Editing a nanobody against ribosomal protein eL30

The surface that this nanobody covered on eL30, a protein of the large ribosomal subunit in jawed vertebrates, had two main parts. One was a loop with two tyrosines set between a lysine and an arginine. The other was a stretch where a strand led into the start of a helix. Together they offered aromatic rings, positive charges and exposed backbone.

Target sequence: MVASKKMKKSLEPINSRLQLVMKSGKYVLGYKQTLKMIRHGKAKRVILANNCPALKKSEIEYYAMLAKTGVHHYSGNNIELGTACGKYYRVCTLAIIDPGDSDIIRSKPEQTGEK

Starting nanobody: QLQLQESGPGLVKPSETLSLTCTVSGGSISEEGAIWSWIRQPPGKGLEWIGHIDYSGSTHYNPSLKNRVTISVDTSKNQFSLKLSSVTAADTAVYYCARGDEDDGDKESRGQGTLVTVSS

Co-folded model of the target and the binder:
Amino acid sequence: MVASKKMKKSLEPINSRLQLVMKSGKYVLGYKQTLKMIRHGKAKRVILANNCPALKKSEIEYYAMLAKTGVHHYSGNNIELGTACGKYYRVCTLAIIDPGDSDIIRSKPEQTGEK
Amino acid sequence: QLQLQESGPGLVKPSETLSLTCTVSGGSISEEGAIWSWIRQPPGKGLEWIGHIDYSGSTHYNPSLKNRVTISVDTSKNQFSLKLSSVTAADTAVYYCARGDEDDGDKESRGQGTLVTVSS
């Protein structure tokens, strides 16, 4: 039926899922706070803007690998990520501590295999 | 500890320039990573971002305000300012100054807000 095919797979579910984390969950924003939470074992998921500086990105990815924390590479830049978080400043990195009511941790593209 | 205080006229006539100053205390306006923003909330509406200036002097403005915005810093007074030109009644709002930080979201702070009414 055309109606079911008009319901496109959400290409933008991350933004709505992030907003639910902002309302109902726990998180930190910014490179220093994100790195701190990864190293303390409190980060459940990390999100990086597509223009995160290469050195910061590499360090976050390294510690996330050691902590077995999933990393999501956000398709937008740091201004877009900041807006998605409901902020009036740019955000290049963030960590989710508690997703709250959001399914952002469990919702992964099937083809990637990440859970 | 960090405190932001808006100041300026509460009443502005149409077609004139709205001018506000934010005084920062408990921290330096030149602190690395800091992003200094102006935000407003029209009556009965949500918050609208006006623009920001960062610690390096780089500015970004909301395109919907059609280049009516100028944001500047006075480091000697530890202040940053908003000028919004050619105001109309639609510019009536509570205006807030705010601090963000691109590396540390725990440094986020916002002032108490000041009502500016545009009225003839």

All structures and binding outcomes here were computed predictions, not measurements. Residues are numbered sequentially along each chain, without an antibody numbering scheme.

At the start, the binder's framework residues I39, L47 and W49 lay against target Y88, while its I35 and D54 met target R90. CDR3, the third of the binder's variable loops, reached both parts of the site. Each candidate was made from the best design so far, called the baseline, and compared with it.

1. The D104Y variant of the binder lost predicted affinity. In the baseline, this CDR3 aspartate formed a hydrogen bond with target Q33, whereas the variant could not be placed on the target with confidence. A bulky, neutral ring was probably a poor substitute for a short acidic group on this basic surface.

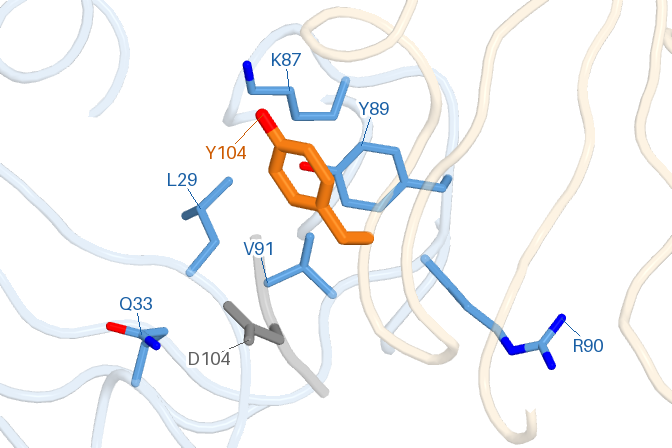
D104Y laid onto the earlier design's pose, with the old side chain gray, the new one orange, and target residues including L29, Q33 and Y89 blue. Here and below, any dashes link polar atoms that lie close in one sampled model; the text counts only contacts that most of the models share.

2. Given S56K, modelled binding stayed about level. Neither serine nor lysine at this CDR2 position made a lasting contact with the target. Elsewhere, binder A98 came to rest against target Y88 while binder L47 lost its contact with that ring. The edit was not kept.

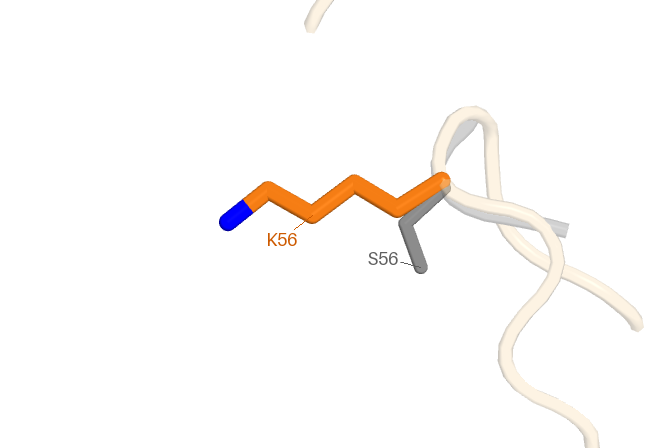
S56K, with no target residue near enough to be drawn.

3. Introducing E108T decreased the binder's predicted affinity. The CDR3 glutamate had formed a salt bridge with target K87, and had both hydrogen-bonded to and lain against target Y89. No reliable arrangement emerged for the variant. Threonine is shorter and uncharged, so it could not form the salt bridge and probably lacked the reach for the tyrosine.

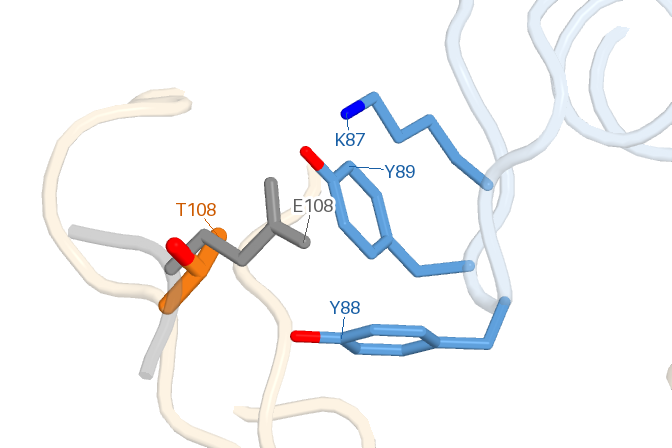
E108T beside target K87, Y88 and Y89.

4. G100L was tried, and binding dropped, according to the model. This CDR3 glycine had only grazed target Y89, and with leucine the binder's placement became uncertain. Glycine can matter without making much contact, because it fits tight spaces and permits unusual backbone angles. Either property might have been needed here.

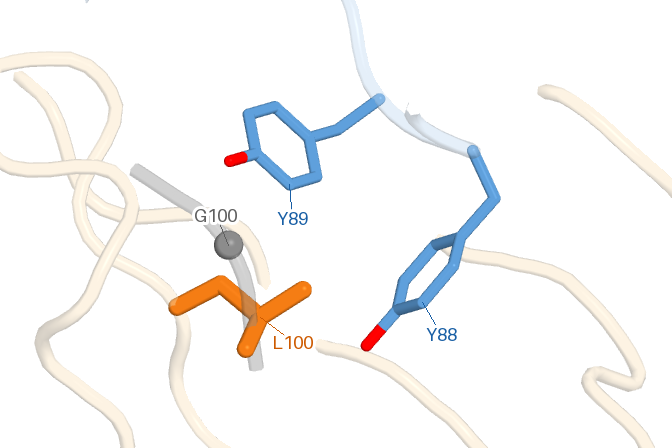
G100L beside target Y88 and Y89.

5. The E102I variant lost affinity in the prediction. The glutamate, also in CDR3, had rested against target R90 and paired with its charge, while the variant had no dependable bound structure. Isoleucine can pack against the carbon stem of an arginine but cannot form a salt bridge, which suggested that the charge mattered.

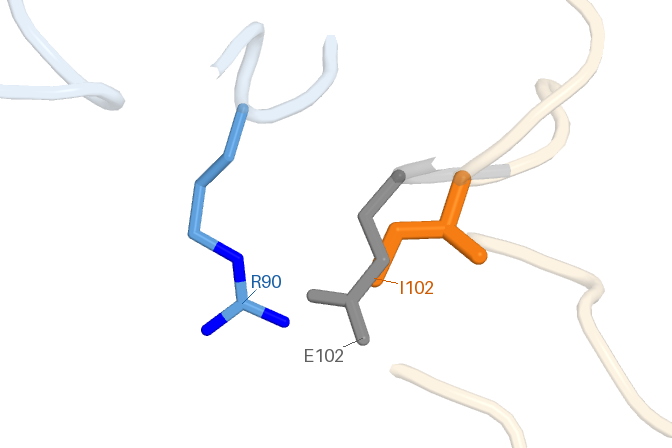
E102I beside target R90.

6. With D106S, predicted binding rose sharply. The CDR3 aspartate had only brushed target Q33, and the serine made no persistent contact, but its neighbours changed partners. A backbone hydrogen bond with target Y31 passed from binder D103 to binder E102. D103 gained a backbone bond with target Q33 and lost its salt bridge with target K56. Removing one charge from a very acidic loop may have let it settle better against the start of the target helix. This candidate became the baseline.

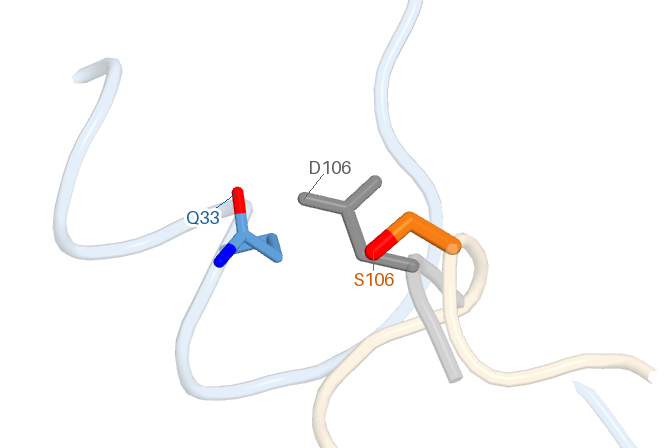
D106S beside target Q33.

7. Introducing H60D increased the computed affinity. The CDR2 histidine had no consistent contact with the target, and the aspartate made only a glancing one with target I79. So light a touch hardly explained the gain, although added negative charge may have suited the basic site. The edit joined D106S in the baseline.

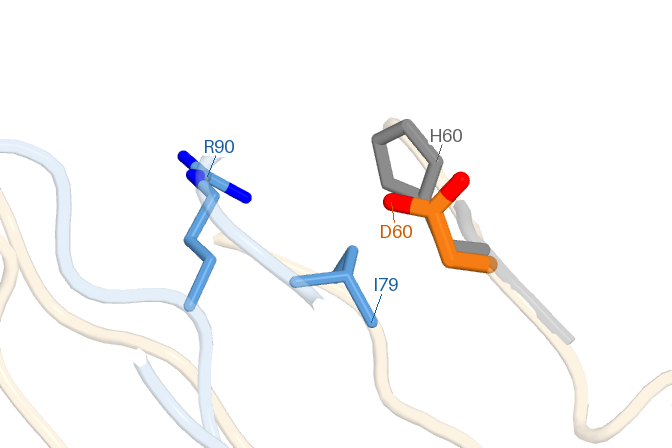
H60D with target I79 and R90.

8. When G57R was tried, modelled binding held about steady. This CDR2 position had no regular partner on the target before or after the edit. The arginine presumably stayed in solvent, where its size and charge mattered little. The baseline was unchanged.

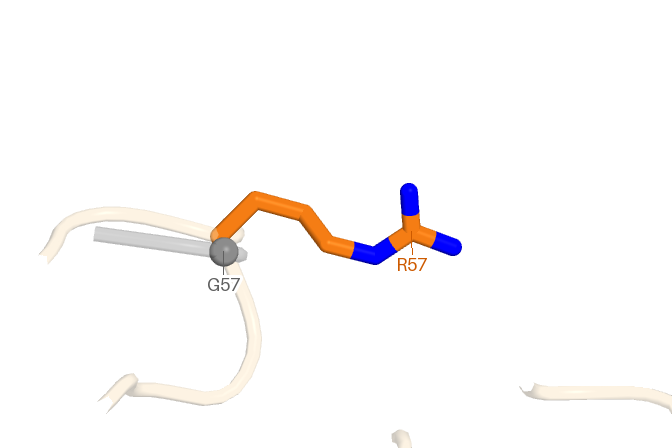
G57R, with no target residue within drawing distance.

9. The G100K variant lost a great deal of predicted affinity. The glycine's faint contact with target Y89 gave way to a complex that could not be modelled with confidence. Since both a hydrophobic leucine and a charged lysine had fared poorly here, crowding or a disturbed CDR3 shape seemed the likely common cause.

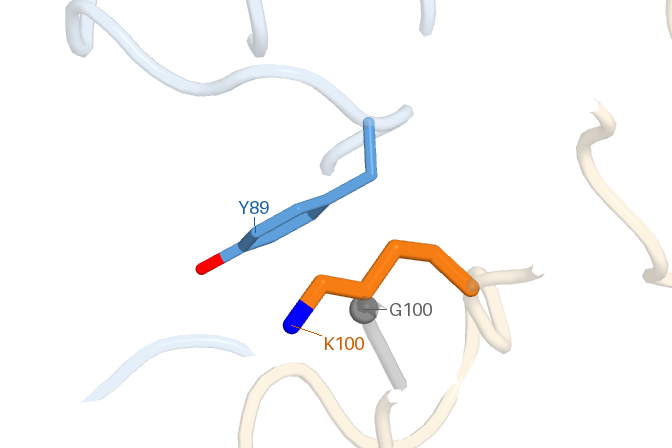
G100K beside target Y89.

10. Given S37M and D104E together, computed binding dropped steeply. In the baseline, S37 in CDR1 hydrogen-bonded to the backbone of target Y88, and binder D104 now lay against target Q33. The variant's placement was unreliable. Methionine lacks the serine hydroxyl, and glutamate holds the aspartate's charge farther out, so either edit or both could have been responsible.

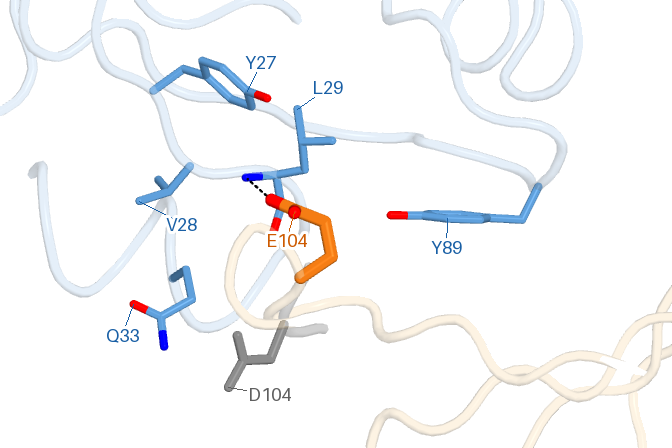
D104E with target Y27, V28, L29, Q33 and Y89.

11. Introducing D101K greatly decreased the expected affinity. This CDR3 aspartate had scarcely reached target Y89, and the variant gave no trustworthy bound structure, so direct contacts did not explain the loss. Reversing the charge may have altered the loop's shape or weakened its attraction to the positive surface.

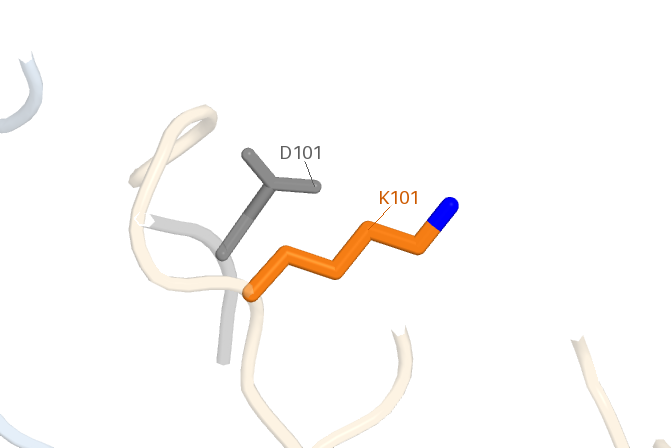
D101K, with no target residue close enough to appear.

12. S30T and G33S were tried together, and binding rose, according to the model. Neither CDR1 position held a steady contact with the target before or after, leaving the gain unexplained by contacts. An effect on loop shape was possible, but it could not be assigned to either edit alone. Both were carried into the baseline, alongside D106S and H60D.

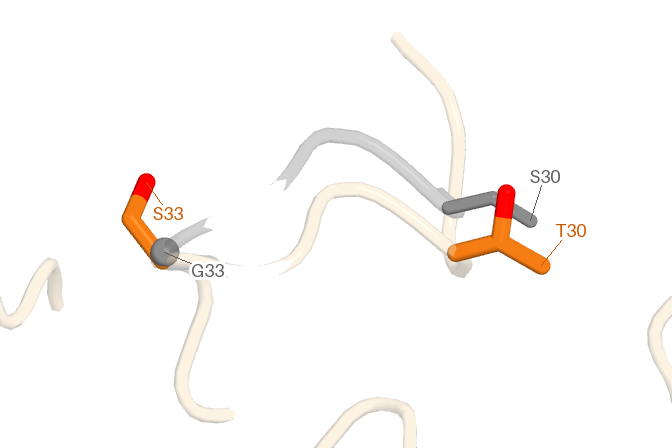
S30T and G33S, with no target residue near enough to be drawn.

13. The S58I variant kept roughly the same predicted affinity. The CDR2 serine had made no stable contact, and the isoleucine just reached target R90. That marginal touch apparently buried too little hydrophobic surface to matter, and the edit was not retained.

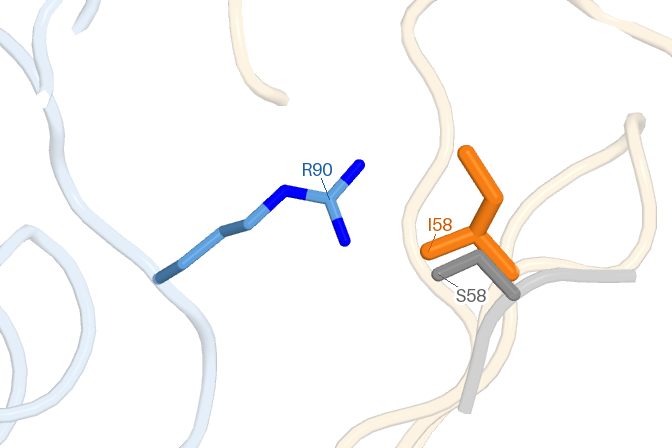
S58I beside target R90.

14. Given S56K, now on the updated baseline, modelled binding stayed about level. As in candidate 2, neither side chain engaged the target consistently. The same outcome in two backgrounds suggested a tolerant position outside the interface. Serine stayed in the baseline.

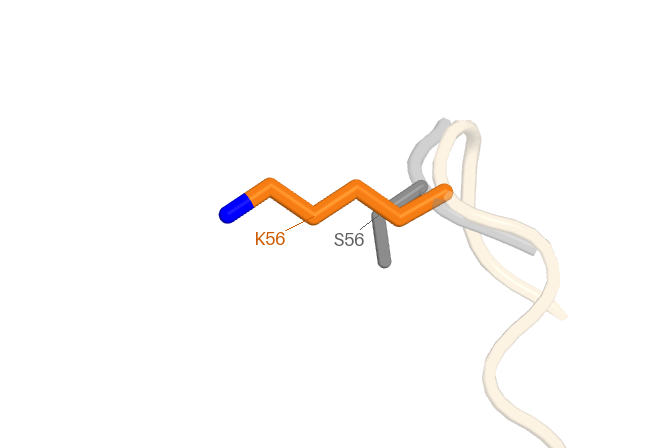
S56K, with no target residue close enough to show.

15. Introducing S37Y and D103Q together greatly decreased the predicted affinity. At binder position 37, the hydrogen bond to the backbone of target Y88 was replaced by packing against target Y88 and Y89. In CDR3, Q103 lay against target Y31 and K32 and kept the backbone bonds with K32 and Q33, but it lacked the aspartate's backbone bond with Y31 and salt bridge with K32. Binder H52 also lost contact with target Y89. The added packing apparently did not make up for the lost interactions, though the effects of the two edits could not be separated.

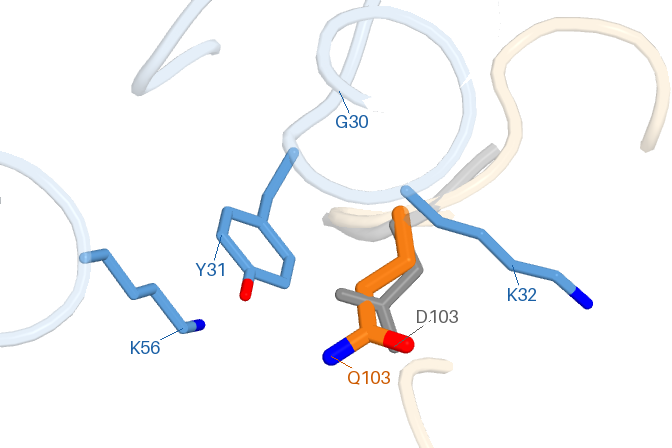
D103Q with target G30, Y31, K32 and K56.

16. D104K was tried, and computed binding fell steeply. The aspartate had rested on target Q33, whereas the lysine variant could not be positioned reliably. Charge repulsion was plausible, but neutral tyrosine had also fared poorly here, as had glutamate when paired with S37M. All three are larger than aspartate, so a preference for a short acidic side chain fitted the results.

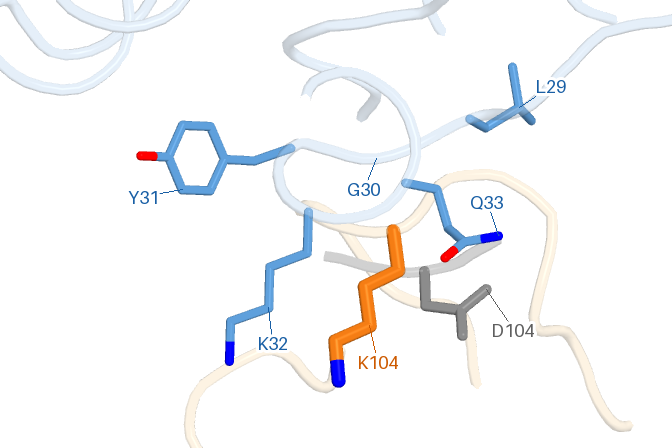
D104K laid onto the earlier design's pose, with target L29, G30, Y31, K32 and Q33.

17. The D103G variant lost much of its predicted affinity. In the baseline, this aspartate made backbone hydrogen bonds with target Y31, K32 and Q33, and it both lay against K32 and formed a salt bridge with it. The variant's bound arrangement was uncertain. Glycine retains the backbone groups, so the loss probably reflected the missing side chain, a looser loop, or both.

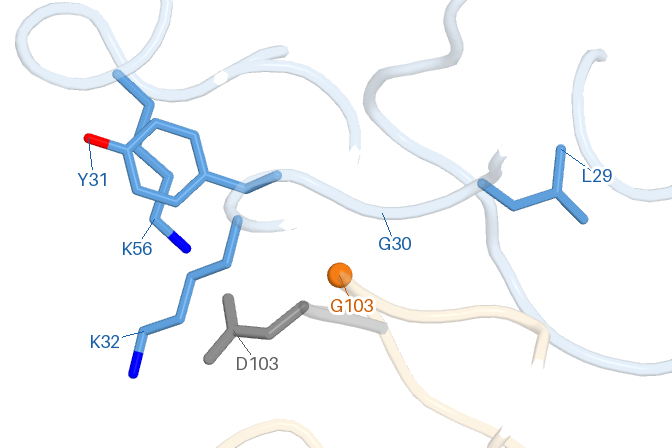
D103G with target L29, G30, Y31, K32 and K56.

The best design overall was candidate 12, which carried S30T, G33S, H60D and D106S and was predicted to bind far better than the starting nanobody.

Final sequence: QLQLQESGPGLVKPSETLSLTCTVSGGSITEESAIWSWIRQPPGKGLEWIGHIDYSGSTDYNPSLKNRVTISVDTSKNQFSLKLSSVTAADTAVYYCARGDEDDGSKESRGQGTLVTVSS

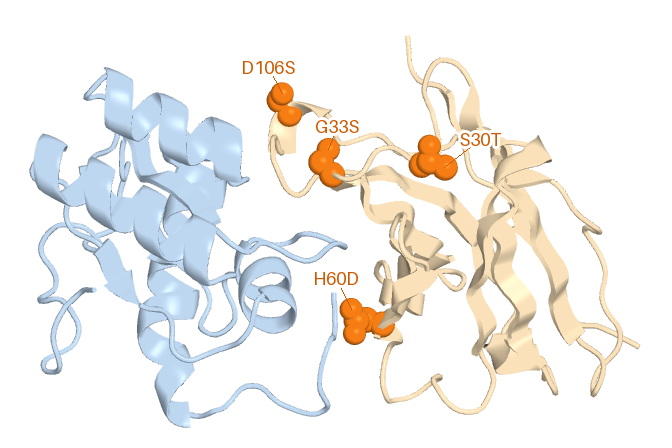
The whole final complex, with the target pale blue, the binder pale orange, and the side chains that differ from the start as orange spheres.

The predictions favored a binder that met this target's positive charges with well-placed acidic side chains: binder D54 and E102 with target R90, binder D103 with target K32, and binder E108 with target K87 and Y89. The CDR3 backbone also carried the interface, bonding through E102, D103 and G105 to the target stretch from L29 to Q33. Around target Y88, the best design kept a small hydrogen-bonding serine at binder position 37 and the hydrophobic I39, L47 and W49, while its I35 and H52 covered target Y89 and R90. Those five packing residues and D54 were never edited, so their roles rested on the modelled structure alone.

Among the binder's lightly contacting or noncontacting positions, the predictions favored glycine at 100, aspartate at 60, 101 and 104, serine at 106, and T30 with S33 as a pair. Position 106 showed that more negative charge was not always preferred, and the edits at 56, 57 and 58 made little difference. The changes to avoid, as modelled, were removing the acids at 102, 103 or 108, putting a large side chain at 100 or 104, and placing lysine at 100, 101 or 104. Enlarging S37 was also suspect, though it was only ever tried alongside another edit.